A tyrosine in a helix of the target, an endo-arabinase from Flavobacterium, offered a binder both an aromatic ring to pack against and a hydroxyl for hydrogen bonding. The binder was a 125-residue nanobody, numbered here sequentially rather than by an antibody scheme. Nothing was measured in a laboratory: every structure and outcome below was computed.

Target: MNWKISICLLISLFAMESKAQNSEQENIKKLLEKESATYRSGDSKAHASCWHIQPYSRILVSTTDGNTYDIPPAEMVKISEDNTPRGGSSINTNYKISINGKTAWVSHNEESTAKDGTISYSYEIRLLEKIKKEWKLVGQSIHMYKKK

Starting nanobody: QVQLQESGGGLVQAGGSLRLSCAASGHTFSNYGMGWFRQAPGKEREFVGAISHNGGYTSYADSVKDRFTISRDNAKNTVYLEMNNLKPEDTAVYYCAAIIPLAEGDLPGGIFLYWGQGTQVTVSS

Modelled complex:
């Protein structure tokens, strides 16, 4: 009887699938961190390369004053160096990632420190697609809030 | 949904002063950061200065620091650029823009969605 061999094969296949999933989650996090870092450094070409704008792309921003903006998606890949913060940093935490084939849903918290030290907070939803073996952003929703 | 119109440009001698105004129409002017940009003939548009939505933060290009002052009057939906000690190299078309922030405090960073049509400033030597 070879049921022990069959169980070992199943365990090995599960371990390989779990490692592949973890690698894809790490690649998605790296893309999101690259997008934020290149925006802040003023590397407009590298920032734009994180995006793959589609006819169904949507970019929404809700500010702390309660205003909501529906940004034309093409504007996200046209940010000139002069329109970037030229500094500061951001930290993404509380990632929740769901990957289904070549699509992904991500939520996370973001804490941004501006060049002048001002701290801002947002809840983020990121929508991604895998294009030619690379993850790209196709949509975003930014929900800014004030921490008490 | 915000329309911007610059005014106050003109011809001025070197060492002189001008004040530009940018009048905004729109329900939520006080929620935007505002920026000033300029473009001289044959040159790329360059950043001049920006002011946060509540006026609490300002940022200036090094070339205009200490000579230019940006301010805003949210009750009048207007942003101003006071230009002093003008030099011939300040000659340009000046544009104002409304900034949708991607994070608070990120001047001049953000999405510059609305632009004015520009006003000419000419500084004679």
């Amino acid at each position: 009887m070879n049921w022990k061999i069959s169980i070992c094969l199943l365990i090995s296949l599960f371990a390989m699938e779990s490692k592949a999933q973890n690698s894809e989650q790490e690649n998605i996090k790296k893309l999101l961190e690259k997008e934020s870092a290149t925006y802040r450094s003023g590397d407009s070409k590298a920032h734009a390369s994180c995006w793959h704008i589609q006819p169904y792309s949507r970019i929404l921003v809700s500010t702390t004053d309660g205003n909501t903006y529906d940004i034309p998606p093409a504007e996200m890949v046209k940010i000139s160096e002069d329109n970037t913060p030229r500094g500061g940093s951001s930290i993404n935490t509380n990632y929740k990632i769901s990957i289904n084939g070549k699509t992904a849903w991500v939520s996370h918290n973001e804490e941004s420190t501006a060049k002048d030290g001002t701290i801002s907070y947002s809840y983020e939803i990121r929508l991604l697609e895998k294009i030619k073996k690379e993850w790209k952003l196709v949509g975003q929703s930014i929900h800014m809030y004030k921490k008490k | 949904q915000v329309q911007l119109q610059e005014s106050g440009g003109g011809l001025v001698q070197a060492g002189g002063s001008l004040r530009l105004s940018c009048a905004a129409s729109g329900h939520t002017f006080s929620n935007y950061g505002m920026g000033w940009f300029r473009q001289a003939p044959g040159k790329e548009r360059e950043f001049v200065g920006a002011i946060s939505h509540n006026g609490g933060y300002t940022s200036y290009a090094d070339s205009v620091k200490d000579r230019f002052t940006i301010s805003r009057d949210n009750a009048k939906n207007t942003v101003y650029l006071e230009m002093n000690n003008l030099k011939p190299e300040d000659t340009a078309v000046y544009y104002c823009a409304a900034i949708i922030p991607l994070a608070e405090g990120d001047l001049p960073g953000g999405i510059f969605l609305y632009w004015g049509q520009g006003t000419q400033v000419t500084v004679s030597s």

That tyrosine was the target's Y39, and the nanobody's CDR3 loop met it through the L102 side chain and the G110 backbone. Also in CDR3, I100 lay against target Y69 and I71, E104 hydrogen-bonded to target T64, and D106 formed a salt bridge with target R40. Each round mutated the best design so far, the incumbent.

## Round 1: I99->M

I99->M came out ahead in the prediction and was carried forward. Neither side chain at this CDR3 position touched the target steadily, so any benefit was probably indirect. The backbone hydrogen bond with target N83 passed from binder G110 to G109, and framework residue F37 began to pack on N83.

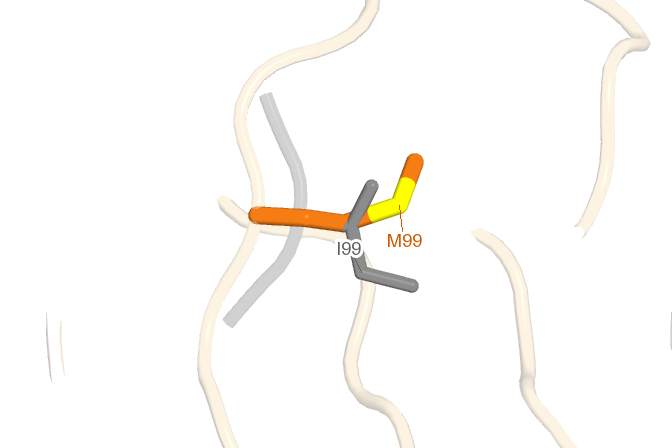
I99->M, with no target residue near enough to draw; close-ups show the old side chain in gray, the new in orange and target residues in blue. Here and below, any dashes link polar atoms that lie close in one sampled model; some don't hold up in repeat predictions, and the text doesn't count them.

## Round 2: G109->F

With G109->F, predicted affinity decreased. The ring packed along the target loop of N83, T84 and P85, but the glycine's backbone bond to N83 disappeared, as did the bond from binder G110 to target Y39. In this setting, the added packing apparently did not repay those losses.

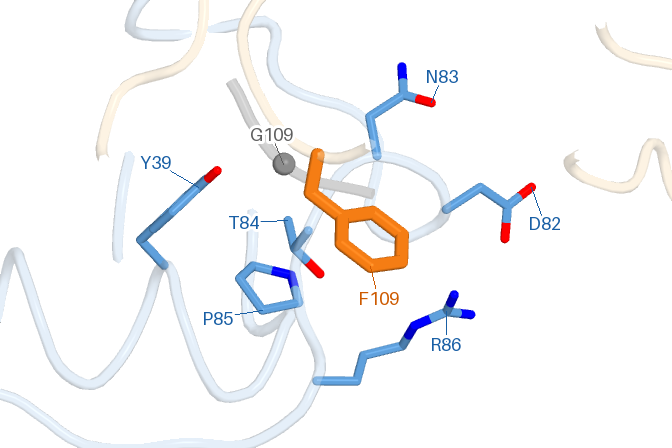
G109->F beside target Y39, N83, T84 and P85.

## Round 3: A103->P/G105->L/P108->S/L113->F

A103->P/G105->L/P108->S/L113->F was far less likely to bind, by the model. In the incumbent, A103 and G105 had only grazed the target, while P108 rested on target N83 and L113 on target P72 and E75. The variant could not be placed reliably, so contacts could not show which CDR3 mutation was responsible.

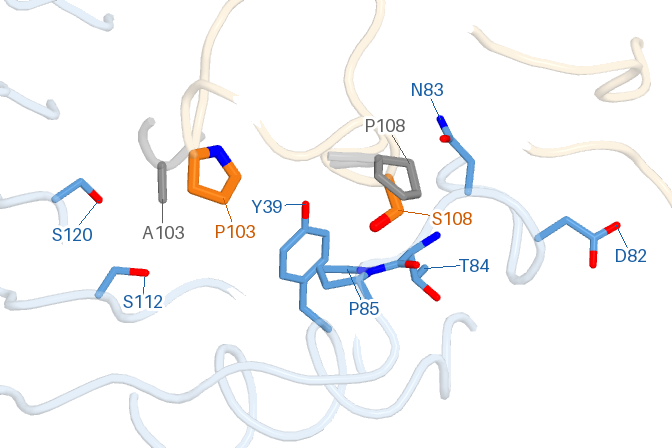
P108->S and A103->P near target Y39, N83, P85, S112 and S120.

## Round 4: L102->M

L102->M was predicted to be very harmful. Leucine had packed against target Y39 and M76, whereas methionine lay on target V61, and binder E104 lost its hydrogen bonds to target T64. The branched leucine may have seated this stretch of CDR3 in a way the more flexible methionine could not.

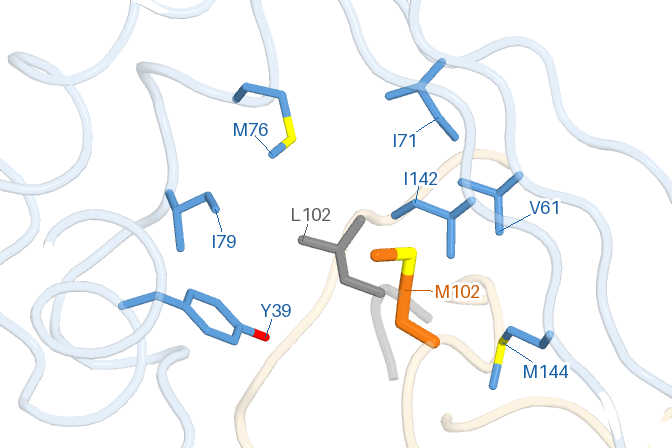
L102->M among target Y39, V61, I71 and M76.

## Round 5: A103->F/P108->V

A103->F/P108->V fell behind in the prediction. F103 reached target Y39, P85, S112 and A114, far more than alanine had, but V108 kept little of proline's contact with target N83. The salt bridge from binder D106 to target R40 and the G109 backbone bond also vanished. Those polar losses may have outweighed the new packing, though neither mutation was tested alone.

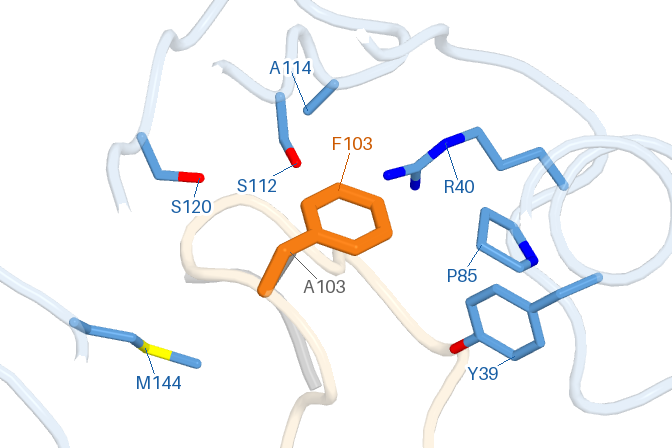
A103->F with target Y39, R40, P85, S112 and A114.

## Round 6: I100->M

Predicted affinity decreased sharply with I100->M. Isoleucine had rested on target Y69 and I71, and the methionine variant had no dependable placement. Since both side chains are hydrophobic, this patch seemed to depend on isoleucine's compact, branched shape.

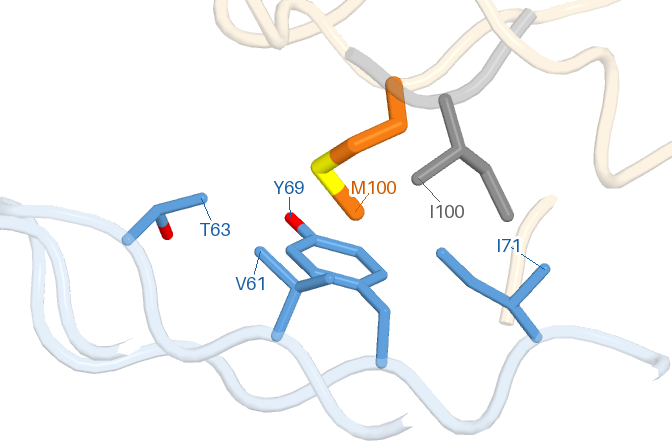
I100->M near target V61, T63, Y69 and I71.

## Round 7: G109->T

G109->T made the nanobody less likely to bind, by the model. Threonine gave up the backbone bond to target N83 and merely brushed that residue, Y39 and P85. Binder E104 also loosened its hold on target T64. Like phenylalanine, threonine cost the glycine's bond, but it offered little packing in return.

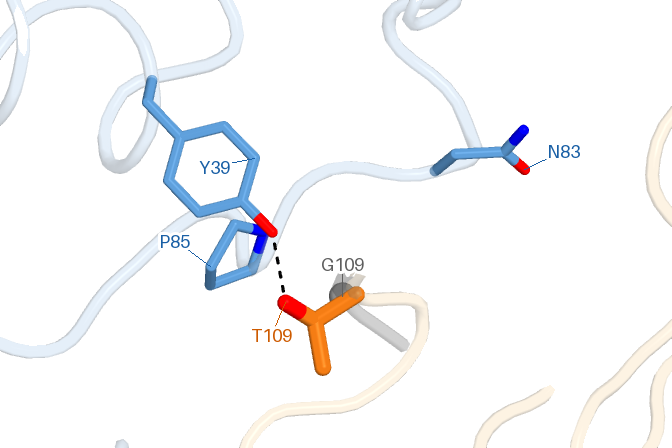
G109->T beside target Y39, N83 and P85.

## Round 8: P108->S

P108->S came out far behind in the prediction. Proline had packed on target N83; serine instead hydrogen-bonded to target D116 as the nanobody shifted. Binder E104 gained a salt bridge with target K146, but L102 left target Y39 and M76, and binder D106 approached the like charge of D116. Proline's rigid ring had probably helped hold the loop in shape.

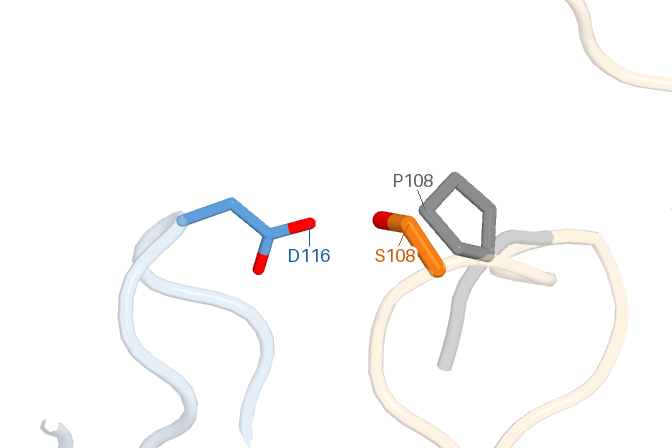
P108->S with target D116, the old binder laid onto the new pose.

## Round 9: Y57->F/P101->S/G110->D/F112->Y

The model judged Y57->F/P101->S/G110->D/F112->Y much less likely to bind. Y57 in CDR2 and P101 in CDR3 had made only glancing contacts, while the G110 backbone had bonded to target Y39 and F112 had packed on target N83. No trustworthy complex emerged, leaving the cause unresolved.

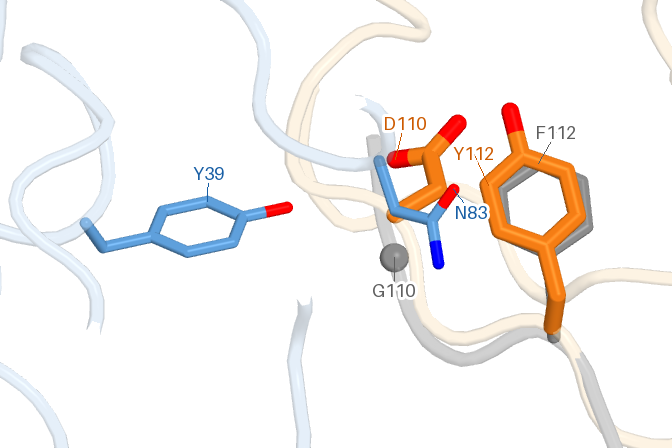
G110->D and F112->Y near target Y39 and N83, the variant laid onto the earlier design's pose.

## Round 10: Y32->H

Y32->H brought a large decrease in predicted affinity. Both rings at this CDR1 position only skimmed target Y69, so local contacts explained little. The nanobody shifted, however, pulling L102 off target Y39 and M76 and bringing binder D62 near target D82, another negative charge.

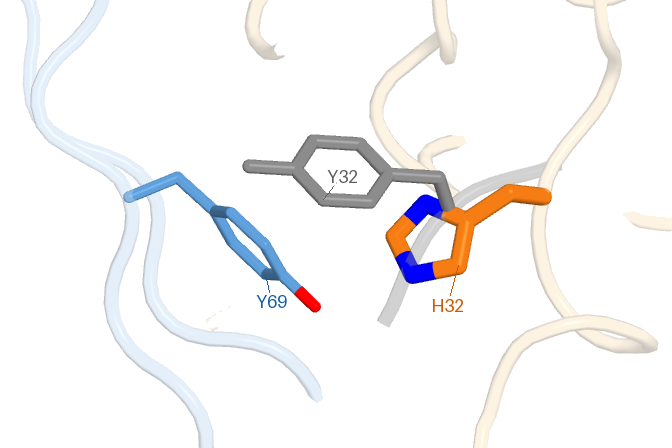
Y32->H beside target Y69.

## Round 11: Y32->F/A103->E/G109->F/L113->I

Y32->F/A103->E/G109->F/L113->I was more likely to bind, by the model, and became the incumbent. F32 packed on target Y69, and I113 on target Y69, I71 and P72. E103 formed a salt bridge with target R40, which alanine could not do, while F109 covered target N83, T84 and P85.

The nanobody shifted, and framework R45 paired with target E75, although L102 lost target Y39 and M76. No single mutation could take the credit. G109->F had been predicted to be harmful alone, so either its partners changed its effect or they outweighed it.

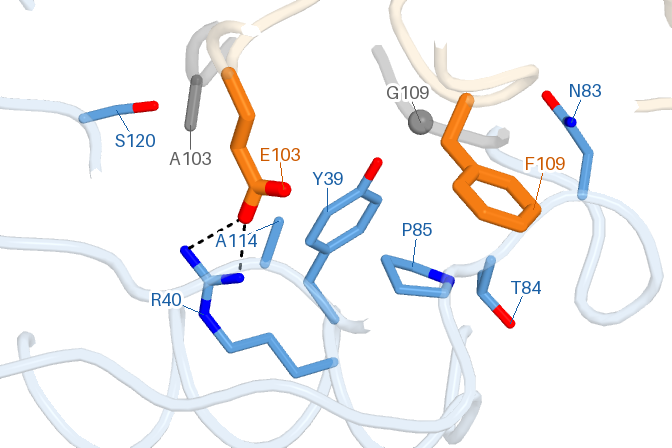
G109->F and A103->E with target Y39, R40, N83, T84 and P85.

## Round 12: N31->D/G110->L

N31->D/G110->L was predicted to be strongly harmful. N31 had lightly touched target D65 and N67, and G110 target Y39 and N83. The variant lacked a reliable placement. An acid near D65 or added bulk at the glycine could each have been the cause.

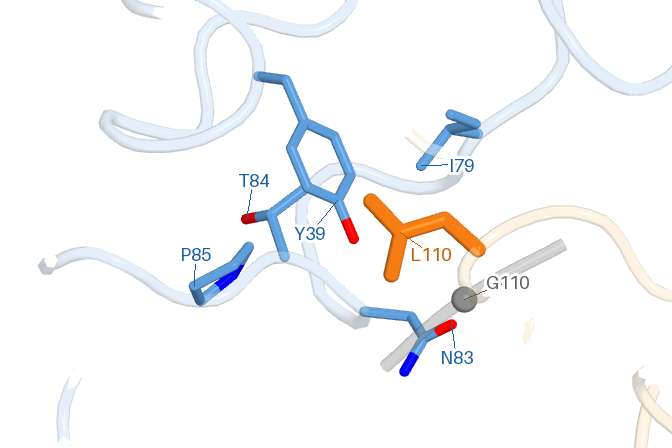
G110->L near target Y39, I79 and N83, the variant laid onto the earlier design's pose.

## Round 13: F112->P

Predicted affinity increased with F112->P, which was kept. Phenylalanine had packed on target N83, while proline scarcely reached target P72 and E75. Yet binder L102 regained target Y39 and M76, and the G110 backbone bonded to N83 in place of P108. Proline probably acted by shaping CDR3 rather than through its own contacts.

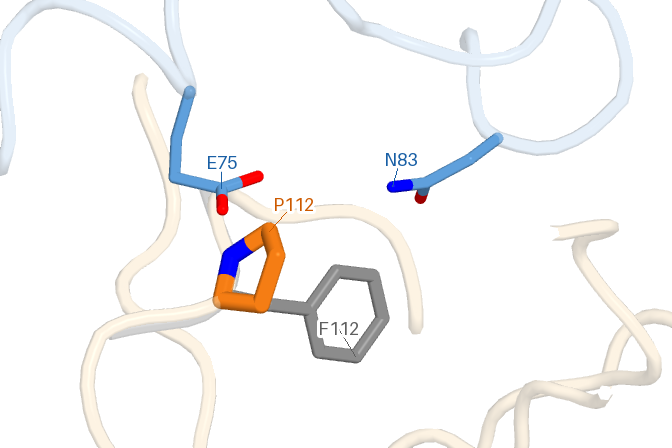
F112->P with target E75 and N83.

## Round 14: N31->D/F32->L/P101->W/G110->Y

N31->D/F32->L/P101->W/G110->Y finished far behind in the prediction. L32 still packed on target Y69, W101 made little contact, and Y110 both packed on and hydrogen-bonded to target N83. However, binder D31 and D106 sat near target D65 and D116, respectively, and L102 lost target Y39. Repulsion between acids plausibly contributed, though the mutations were not separated.

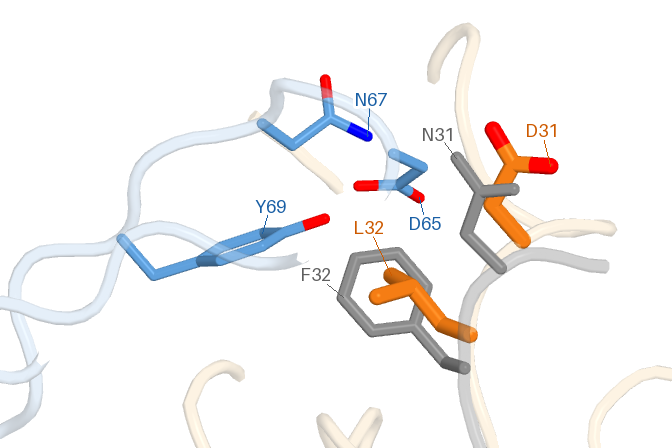
N31->D and F32->L beside target D65, N67 and Y69.

## Round 15: H53->Q/N54->S

H53->Q/N54->S was predicted to be helpful and was retained. Neither CDR2 position contacted the target steadily before or after, so the contacts gave no direct explanation. Elsewhere, binder I100 gained target V61, framework W115 packed on target E75, and binder D62 no longer lay close to target D82.

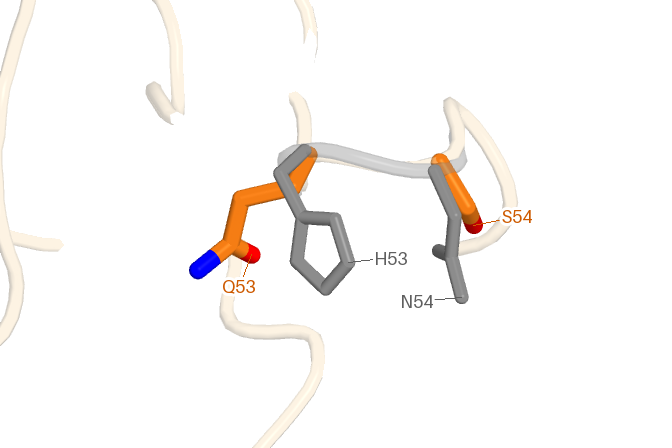
H53->Q/N54->S, with no target residue near enough to draw.

## What the predictions favored

The round 15 design was the best overall, with a confidently modelled interface and predicted affinity far above the start. It carried Y32->F/H53->Q/N54->S/I99->M/A103->E/G109->F/F112->P/L113->I.

Final nanobody: QVQLQESGGGLVQAGGSLRLSCAASGHTFSNFGMGWFRQAPGKEREFVGAISQSGGYTSYADSVKDRFTISRDNAKNTVYLEMNNLKPEDTAVYYCAAMIPLEEGDLPFGIPIYWGQGTQVTVSS

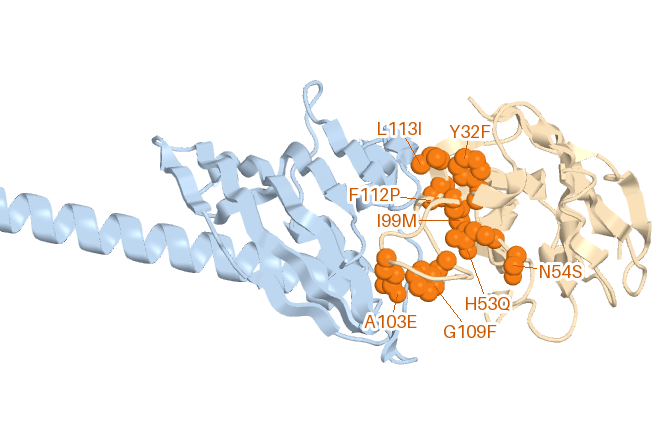
The final complex, with the target in pale blue, the binder in pale orange and side chains that differ from the start as orange spheres.

The predictions favored branched hydrophobic side chains at the center: binder I100 on target V61, Y69 and I71, and L102 on target Y39 and V61. Binder F32 and I113 added to the cover over Y69, and I111 met target I79. Opposite charges surrounded this core, with binder E103, E104 and R45 paired with target R40, K146 and E75, respectively. The target loop around N83 accepted the rings of binder F47 and F109, although the latter came out ahead only alongside other mutations. Prolines at binder positions 108 and 112 were preferred, probably for loop shape.

The predictions disfavored methionine at binder position 100 or 102, histidine at 32, threonine at 109 and serine at 108. Every variant that replaced binder G110 or placed an aspartate at 31 also fell far behind, though always with other mutations present. They therefore favored keeping that glycine and, more tentatively, keeping binder acids away from target D65, D82 and D116.